The target is a thioredoxin family protein from Ideonella.

Target sequence: MSTAESSPSSSPALLLACLCAAWCPTCVSYQEAFQALAAQHPEARLVWIDIEDHADALEAGDEDIPDIENFPTLLLLRDGQAVFHGTVLPHAQVAERLLQQAPSLRPLADASVRALARAVAGLAADPALDMG

Starting minibinder sequence: MSEEEKEKYRRLREIIIEAFEKLKEALEEERKESYNDAITLLELHINFLKGYSDEQTKKYVEHSLPQFLLVMIEELKQQ

A model of the two together, with the target as the first chain:
């Protein structure tokens, strides 16, 4: 959607990652809602990352990434920069609100979150992780 | 994982399953359609817990249970 009035005529590239684990039943039930949300928002890339399956890739960089304490955890990248990271209630409306707010969110300064963003962006090069 | 830790999580698994089964039963007896999502989630968690090893139970208690309890509270308060 082209709602930016002073931008250089393009919408930001949005990637919303859900960081989850297959053993977690909250993740299993949320994945369905997240996939449905992806179908409703073609302007964004929604990706699903099992943190145990991709542990090596997530930890491959030189910098520590944040501990994922609870699930689901969302990471929102705007033009490759992290603008949201945190555990959320597993409702599609929460993720949808983040997508809607993305143009107004500021890049996060935390070095570990930025390291996670780089790792996730690298993994997202694989279209198999796309939900949409 | 020590033998004491394994026994702790085996007991917790049994307790959590029983608690979730009793909550599910109580919600089912109300026969309210607004409870159907909560009942479905409880059934899913019970089924996963029944198949867990002690190590998986530990991960669940530490990393899934707190968030799930918040979900249940929110679902039931909306009634």
């Amino acid at each position: 959607m082209s709602t930016a009035e002073s931008s250089p005529s393009s919408s930001p590239a949005l990637l919303l990652a859900c960081l989850c684990a297959a053993w977690c039943p909250t993740c299993v039930s949320y994945q369905e809602a997240f996939q449905a949300l992806a179908a409703q928002h073609p302007e964004a890339r929604l990706v699903w990352i099992d943190i145990e399956d991709h542990a090596d890739a997530l930890e491959a960089g030189d910098e520590d990434i944040p501990d994922i304490e609870n699930f689901p955890t969302l990471l929102l990248l705007r033009d490759g920069q992290a603008v949201f990271h945190g555990t959320v209630l597993p409702h599609a409306q929460v993720a949808e609100r983040l997508l809607q707010q993305a143009p107004s969110l500021r890049p996060l300064a935390d070095a570990s979150v930025r390291a996670l963003a780089r790792a996730v962006a690298g993994l997202a090069a694989d279209p198999a992780l796309d939900m949409g | 994982m020590s033998e004491e830790e394994k026994e702790k999580y085996r007991r917790l698994r049994e307790i959590i399953i029983e608690a979730f089964e009793k909550l599910k039963e109580a919600l089912e007896e109300e026969r309210k359609e607004s409870y159907n999502d909560a009942i479905t989630l409880l059934e899913l968690h019970i089924n996963f817990l029944k198949g867990y090893s002690d190590e998986q139970t530990k991960k669940y208690v530490e990393h899934s249970l707190p968030q799930f309890l918040l979900v249940m509270i929110e679902e039931l308060k909306q009634q």

All structures and binding effects here are predictions drawn from modelled interfaces, not measurements.

Binder F48, on helix 2, rests against target W23, P25 and V28. Should F48->M be avoided?

Result: No, it boosts predicted binding. Methionine keeps the same partners, while binder L44 reaches target V28 and binder H63 reaches target F71. A flexible hydrophobic side chain may let its neighbours settle closer. This mutant becomes the baseline.

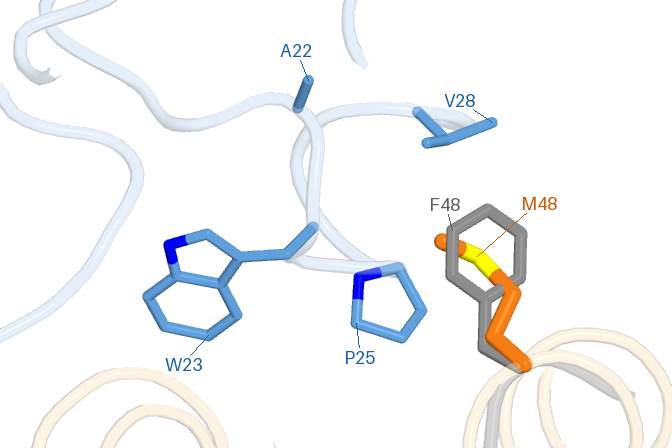
F48->M beside target W23, P25 and V28, with the old side chain gray, the new one orange and target residues blue. Each close-up shows one of several predicted models, with close polar atoms joined by dashes; a bond that most other predictions lack is treated as absent in the text.

Binder M48 covers that same patch, and S64, on helix 3, touches target W23. Is M48->Y/S64->D expected to increase affinity?

Result: Yes, an increase is expected, and both mutations are kept. Y48 retains the patch. D64 lies against target C24 and T26, hydrogen bonding to T26's backbone and side chain. Binder Q67 also gains a bond to the target F71 backbone, and binder L70 meets target L89. Aspartate is a good hydrogen bond acceptor, which may explain the gain, but neither mutation is tested alone.

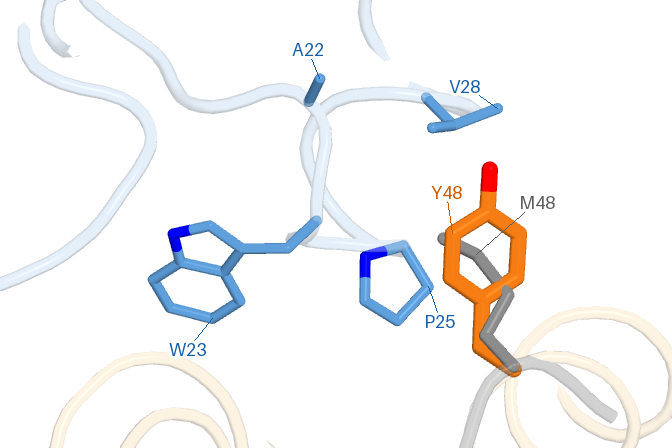
M48->Y beside target W23, P25 and V28.

Binder Y48 and Y60 both lean on target P25, with Y48 also touching W23 and V28. In the model, does Y48->H/Y60->D help or hurt?

Result: It hurts badly, leaving no reliable bound arrangement. Smaller, more polar residues probably cover this hydrophobic patch poorly, though either mutation could be responsible.

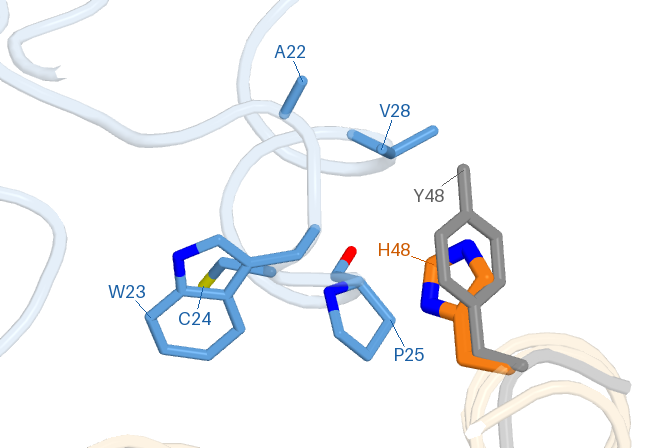
Y48->H with target W23, P25 and V28.

Binder V71, on helix 3, sits against target P90. Does V71->Q send predicted binding up, down or leave it flat?

Result: Down, sharply. The mutant cannot be placed on the target with confidence. A proline ring offers a nonpolar surface, which likely suits compact valine better than a long, polar glutamine.

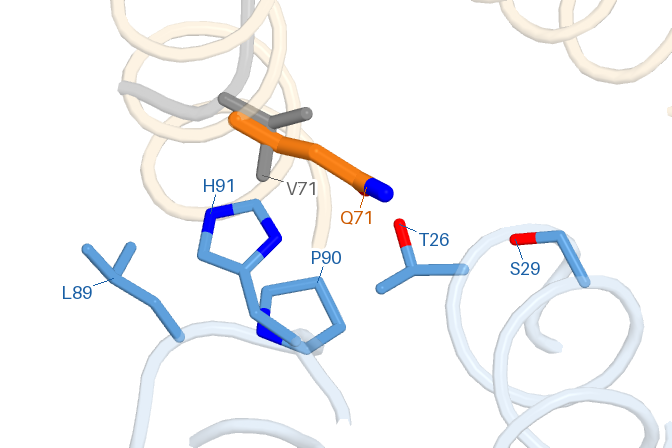
V71->Q with target L89, P90 and H91.

Binder Q67 hydrogen bonds to the backbone of target F71 and V88 and touches T87. Does the Q67->T mutant hold the target more tightly?

Result: Seemingly yes, with a large predicted gain. Threonine gives up V88 and T87 but keeps the bond to F71 and now also nestles against that residue. A short side chain may fit this spot more snugly, even with fewer partners. T67 joins the baseline.

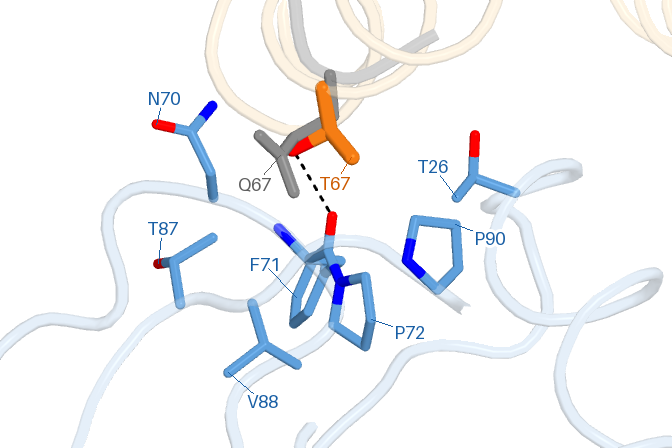
Q67->T among target F71, T87 and V88.

Binder Y48 lies over target W23, P25 and V28, while binder E62 only grazes target E69 and N70. Hypothetically, would Y48->M/E62->K make binding worse or better?

Result: Much worse, by prediction. Neither new residue keeps a stable contact, and binder E74 loses its hydrogen bond to target H91. Methionine served well at 48 earlier, so the cause may be the charge reversal at 62 or the changed surroundings of 48.

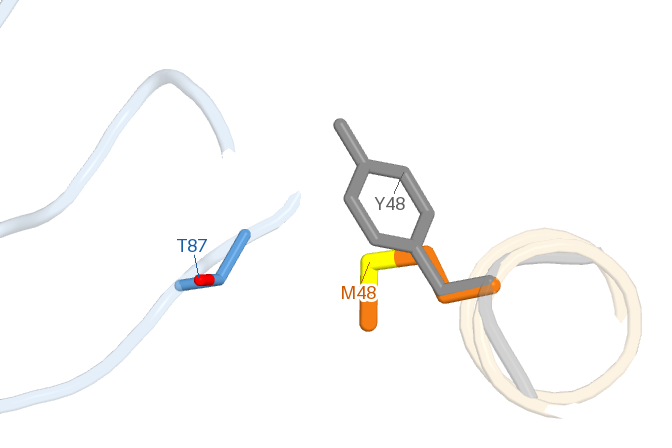
Y48->M with target T87.

Binder H63, on helix 3, hydrogen bonds to the backbone of target I68 and E69, touches E69 and F71, and forms a main-chain bond with F71. Should H63->M be avoided?

Result: As a lone change to this baseline, yes: predicted binding drops steeply and no dependable complex emerges. Methionine cannot replace histidine's side-chain hydrogen bonds, which may matter in this setting.

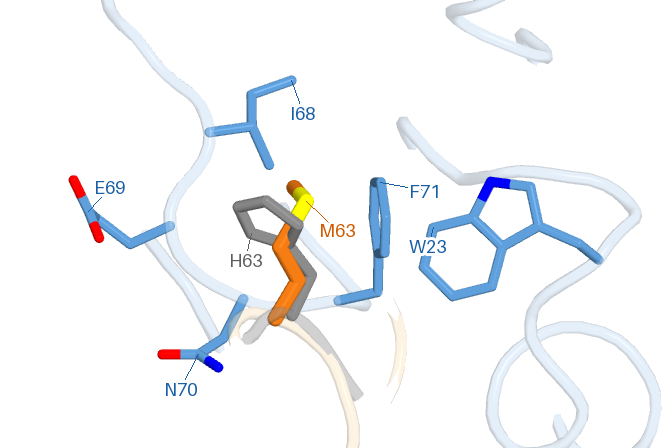
H63->M with target W23, I68, E69 and F71.

Binder V71 still touches target P90 in the baseline carrying T67. Is V71->Q expected to increase affinity here?

Result: No; a large decrease is expected. Q71 finds no lasting partner, and neighbouring binder L70 comes away from target L89. This again suggests that this edge of the interface depends on nonpolar packing.

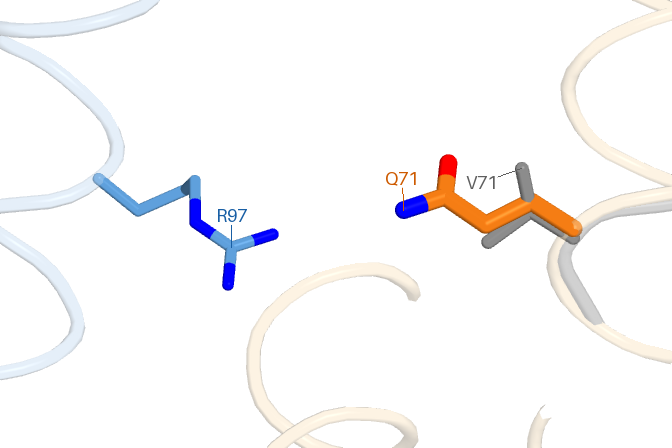
V71->Q with target R97.

Binder K59 lies along target W23 and forms a salt bridge with target E52, while binder E74 hydrogen bonds to target H91. Is K59->R/E74->D predicted to help or hurt?

Result: It hurts greatly, and the binder's position becomes uncertain. Both charges are preserved, so reach and shape may be the issue: arginine has a broader tip and aspartate is shorter. Their separate effects are unknown.

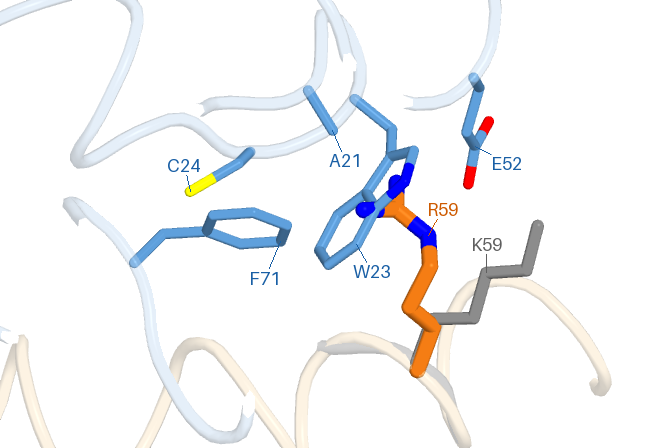
K59->R with target W23 and E52.

Binder Y52, in the loop between helices 2 and 3, hydrogen bonds to the backbone of target W23. Up, down or flat: what does Y52->F do to modelled binding?

Result: Far down, with no convincing bound structure. Phenylalanine differs only in lacking the hydroxyl, which points to that hydrogen bond as an anchor.

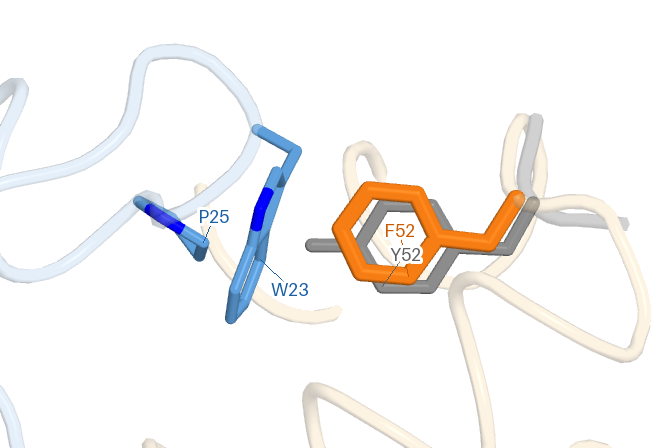
Y52->F with target W23 and P25.

Binder H63 engages target I68, E69 and F71, and binder V71 meets target P90. Does H63->M/V71->Q hold the target more tightly?

Result: Seemingly not; its predicted grip loosens greatly, and no trustworthy placement is found. Each mutation was damaging alone, and neither appears to compensate for the other.

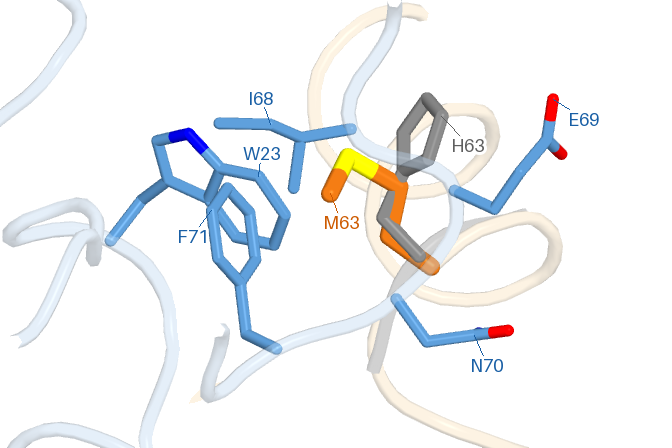
H63->M, from the double mutant, with target I68, E69 and F71.

Binder A38, on helix 2, has no regular contact with the target, while H63 bonds to the target's I68–F71 loop. Hypothetically, would A38->I/H63->M make binding worse or better?

Result: Neither; the prediction is about level, and the baseline stays. M63 lies against target W23, E69 and F71 and keeps the main-chain bond, while binder E62 gains a backbone hydrogen bond with target N70. Methionine can therefore fit here. I38 stays off the target, so the contacts do not explain why this pair outperforms H63->M alone.

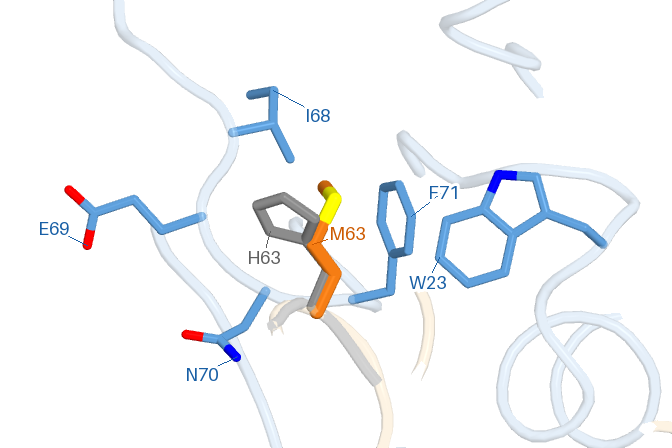
H63->M beside target W23, E69, N70 and F71.

Binder Y52 offers its hydroxyl to the target W23 backbone. Should Y52->W be avoided?

Result: Yes, predicted binding drops, though less than with phenylalanine. Tryptophan stacks against target W23 and P25 but loses the hydrogen bond. Binder Y48 also slips off target W23 and V28, and binder H45 stops packing against target T26. The larger ring probably recovers some contact while crowding its neighbours.

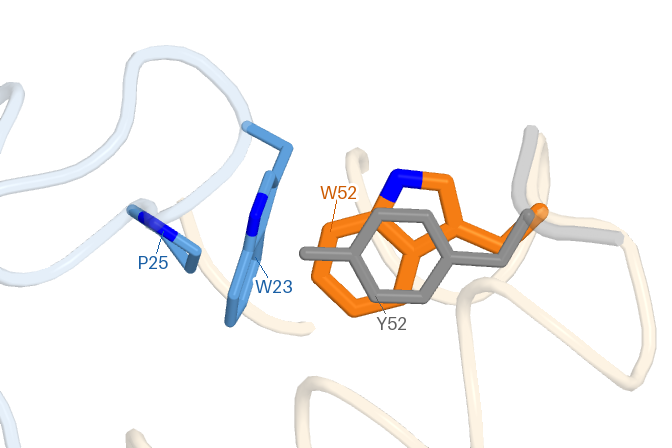
Y52->W beside target W23 and P25.

Binder Q56, on helix 3, has no consistent target partner, while H63 contacts target I68, E69 and F71. Is Q56->I/H63->M expected to increase affinity?

Result: Yes, a large increase is expected, and this becomes the baseline. I56 presses on target W23, and M63 spans target W23, I68, E69 and F71 with its main-chain bond intact. Binder Y52 and Y60 now pack on W23 too. A hydrophobic enclosure around that tryptophan plausibly outweighs the lost histidine bonds. Since H63->M alone fared poorly, I56 appears important, although it is never tested by itself.

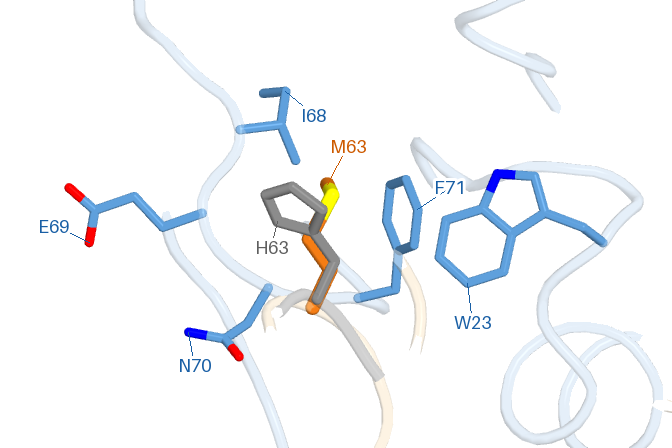
H63->M beside target W23, I68, E69 and F71.

Binder E62 just brushes target E69 and N70, and binder F68 just brushes target T26. In the model, does E62->S/F68->H help or hurt?

Result: It hurts considerably, and the binder shifts on the target. S62 makes no stable contact, and H68 only skims target V88 and L89. Binder Y52 and Y60 lose their packing on target W23, and M63 leaves target I68. The replaced residues may support the binder's shape or orientation, since their light contacts hardly explain the loss.

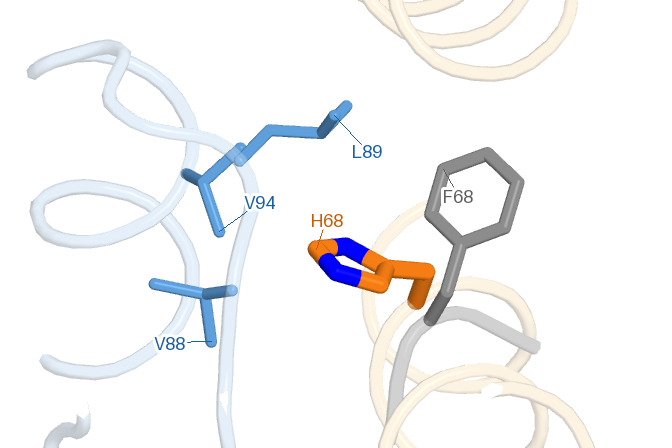
F68->H with target V88 and L89.

Binder D64 touches target C24 and hydrogen bonds to both backbone and side chain of target T26. Does D64->A move predicted binding up, down or leave it flat?

Result: Down, by a wide margin, with no well-defined complex. Alanine has no side-chain acceptor, so this supports the idea that the bonds to T26 help fix the binder in place.

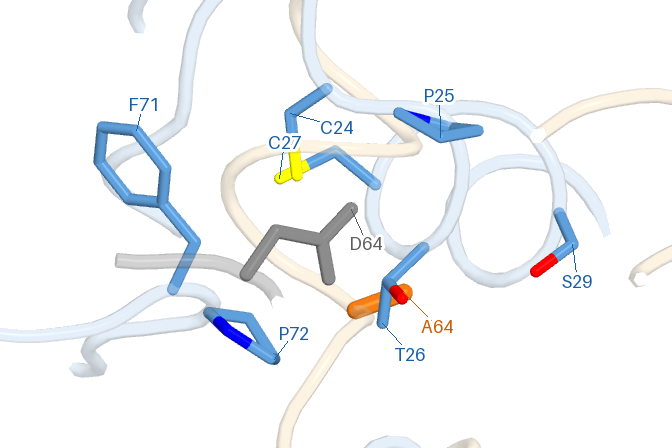
D64->A with target C24, P25 and T26.

Binder L44, on helix 2, rests on target P25. Does the L44->I mutant hold the target more tightly?

Result: Seemingly not; the predicted grip is far looser and the binding arrangement unresolved. Isoleucine is just as large and hydrophobic, but it branches nearer the backbone, which may spoil the fit against P25 or within the helix.

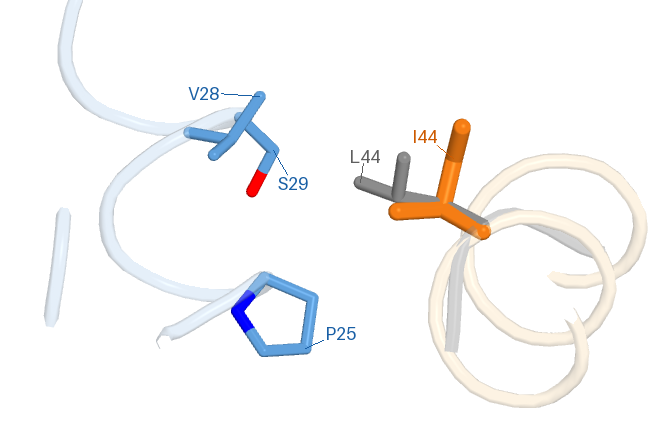
L44->I with target P25, V28 and S29.

The best design overall is the Q56->I/H63->M mutant, which carries F48->Y/Q56->I/H63->M/S64->D/Q67->T relative to the start. It is predicted to bind far better than the starting binder, with a confidently modelled interface.

Final sequence: MSEEEKEKYRRLREIIIEAFEKLKEALEEERKESYNDAITLLELHINYLKGYSDEITKKYVEMDLPTFLLVMIEELKQQ

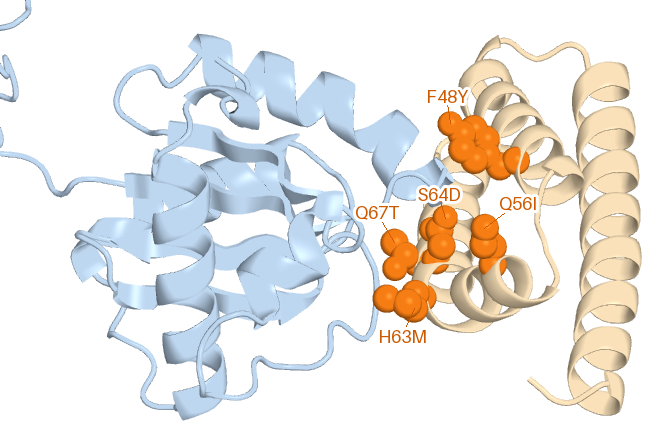
The final complex, with the target pale blue, the binder pale orange and side chains that differ from the start as orange spheres.

The predictions favor a binder that surrounds target W23 and P25 with nonpolar surface. Binder L44, Y48 and Y60 cover P25, and Y48, I56, Y60 and M63 cover W23. Position 48 accepts an aromatic ring or, in the starting context, methionine. Methionine at 63 is favored together with isoleucine at 56, but not as a lone replacement for histidine.

Precisely placed polar groups appear to anchor this core: the binder Y52 hydroxyl on the target W23 backbone, D64 on target T26, and a short T67 on the target F71 backbone. Binder H45 also bonds to T26, K59 pairs with target E52, and E74 reaches target H91. At that far edge, hydrophobic binder L70 and V71 meet target L89 and P90.

The predictions argue against removing the hydrogen-bonding groups at binder 52 and 64, putting glutamine at 71, or making 48 and 60 smaller and more polar together. Even conservative changes such as L44->I and K59->R/E74->D are disfavored, as is changing the lightly contacting E62 and F68 to serine and histidine together.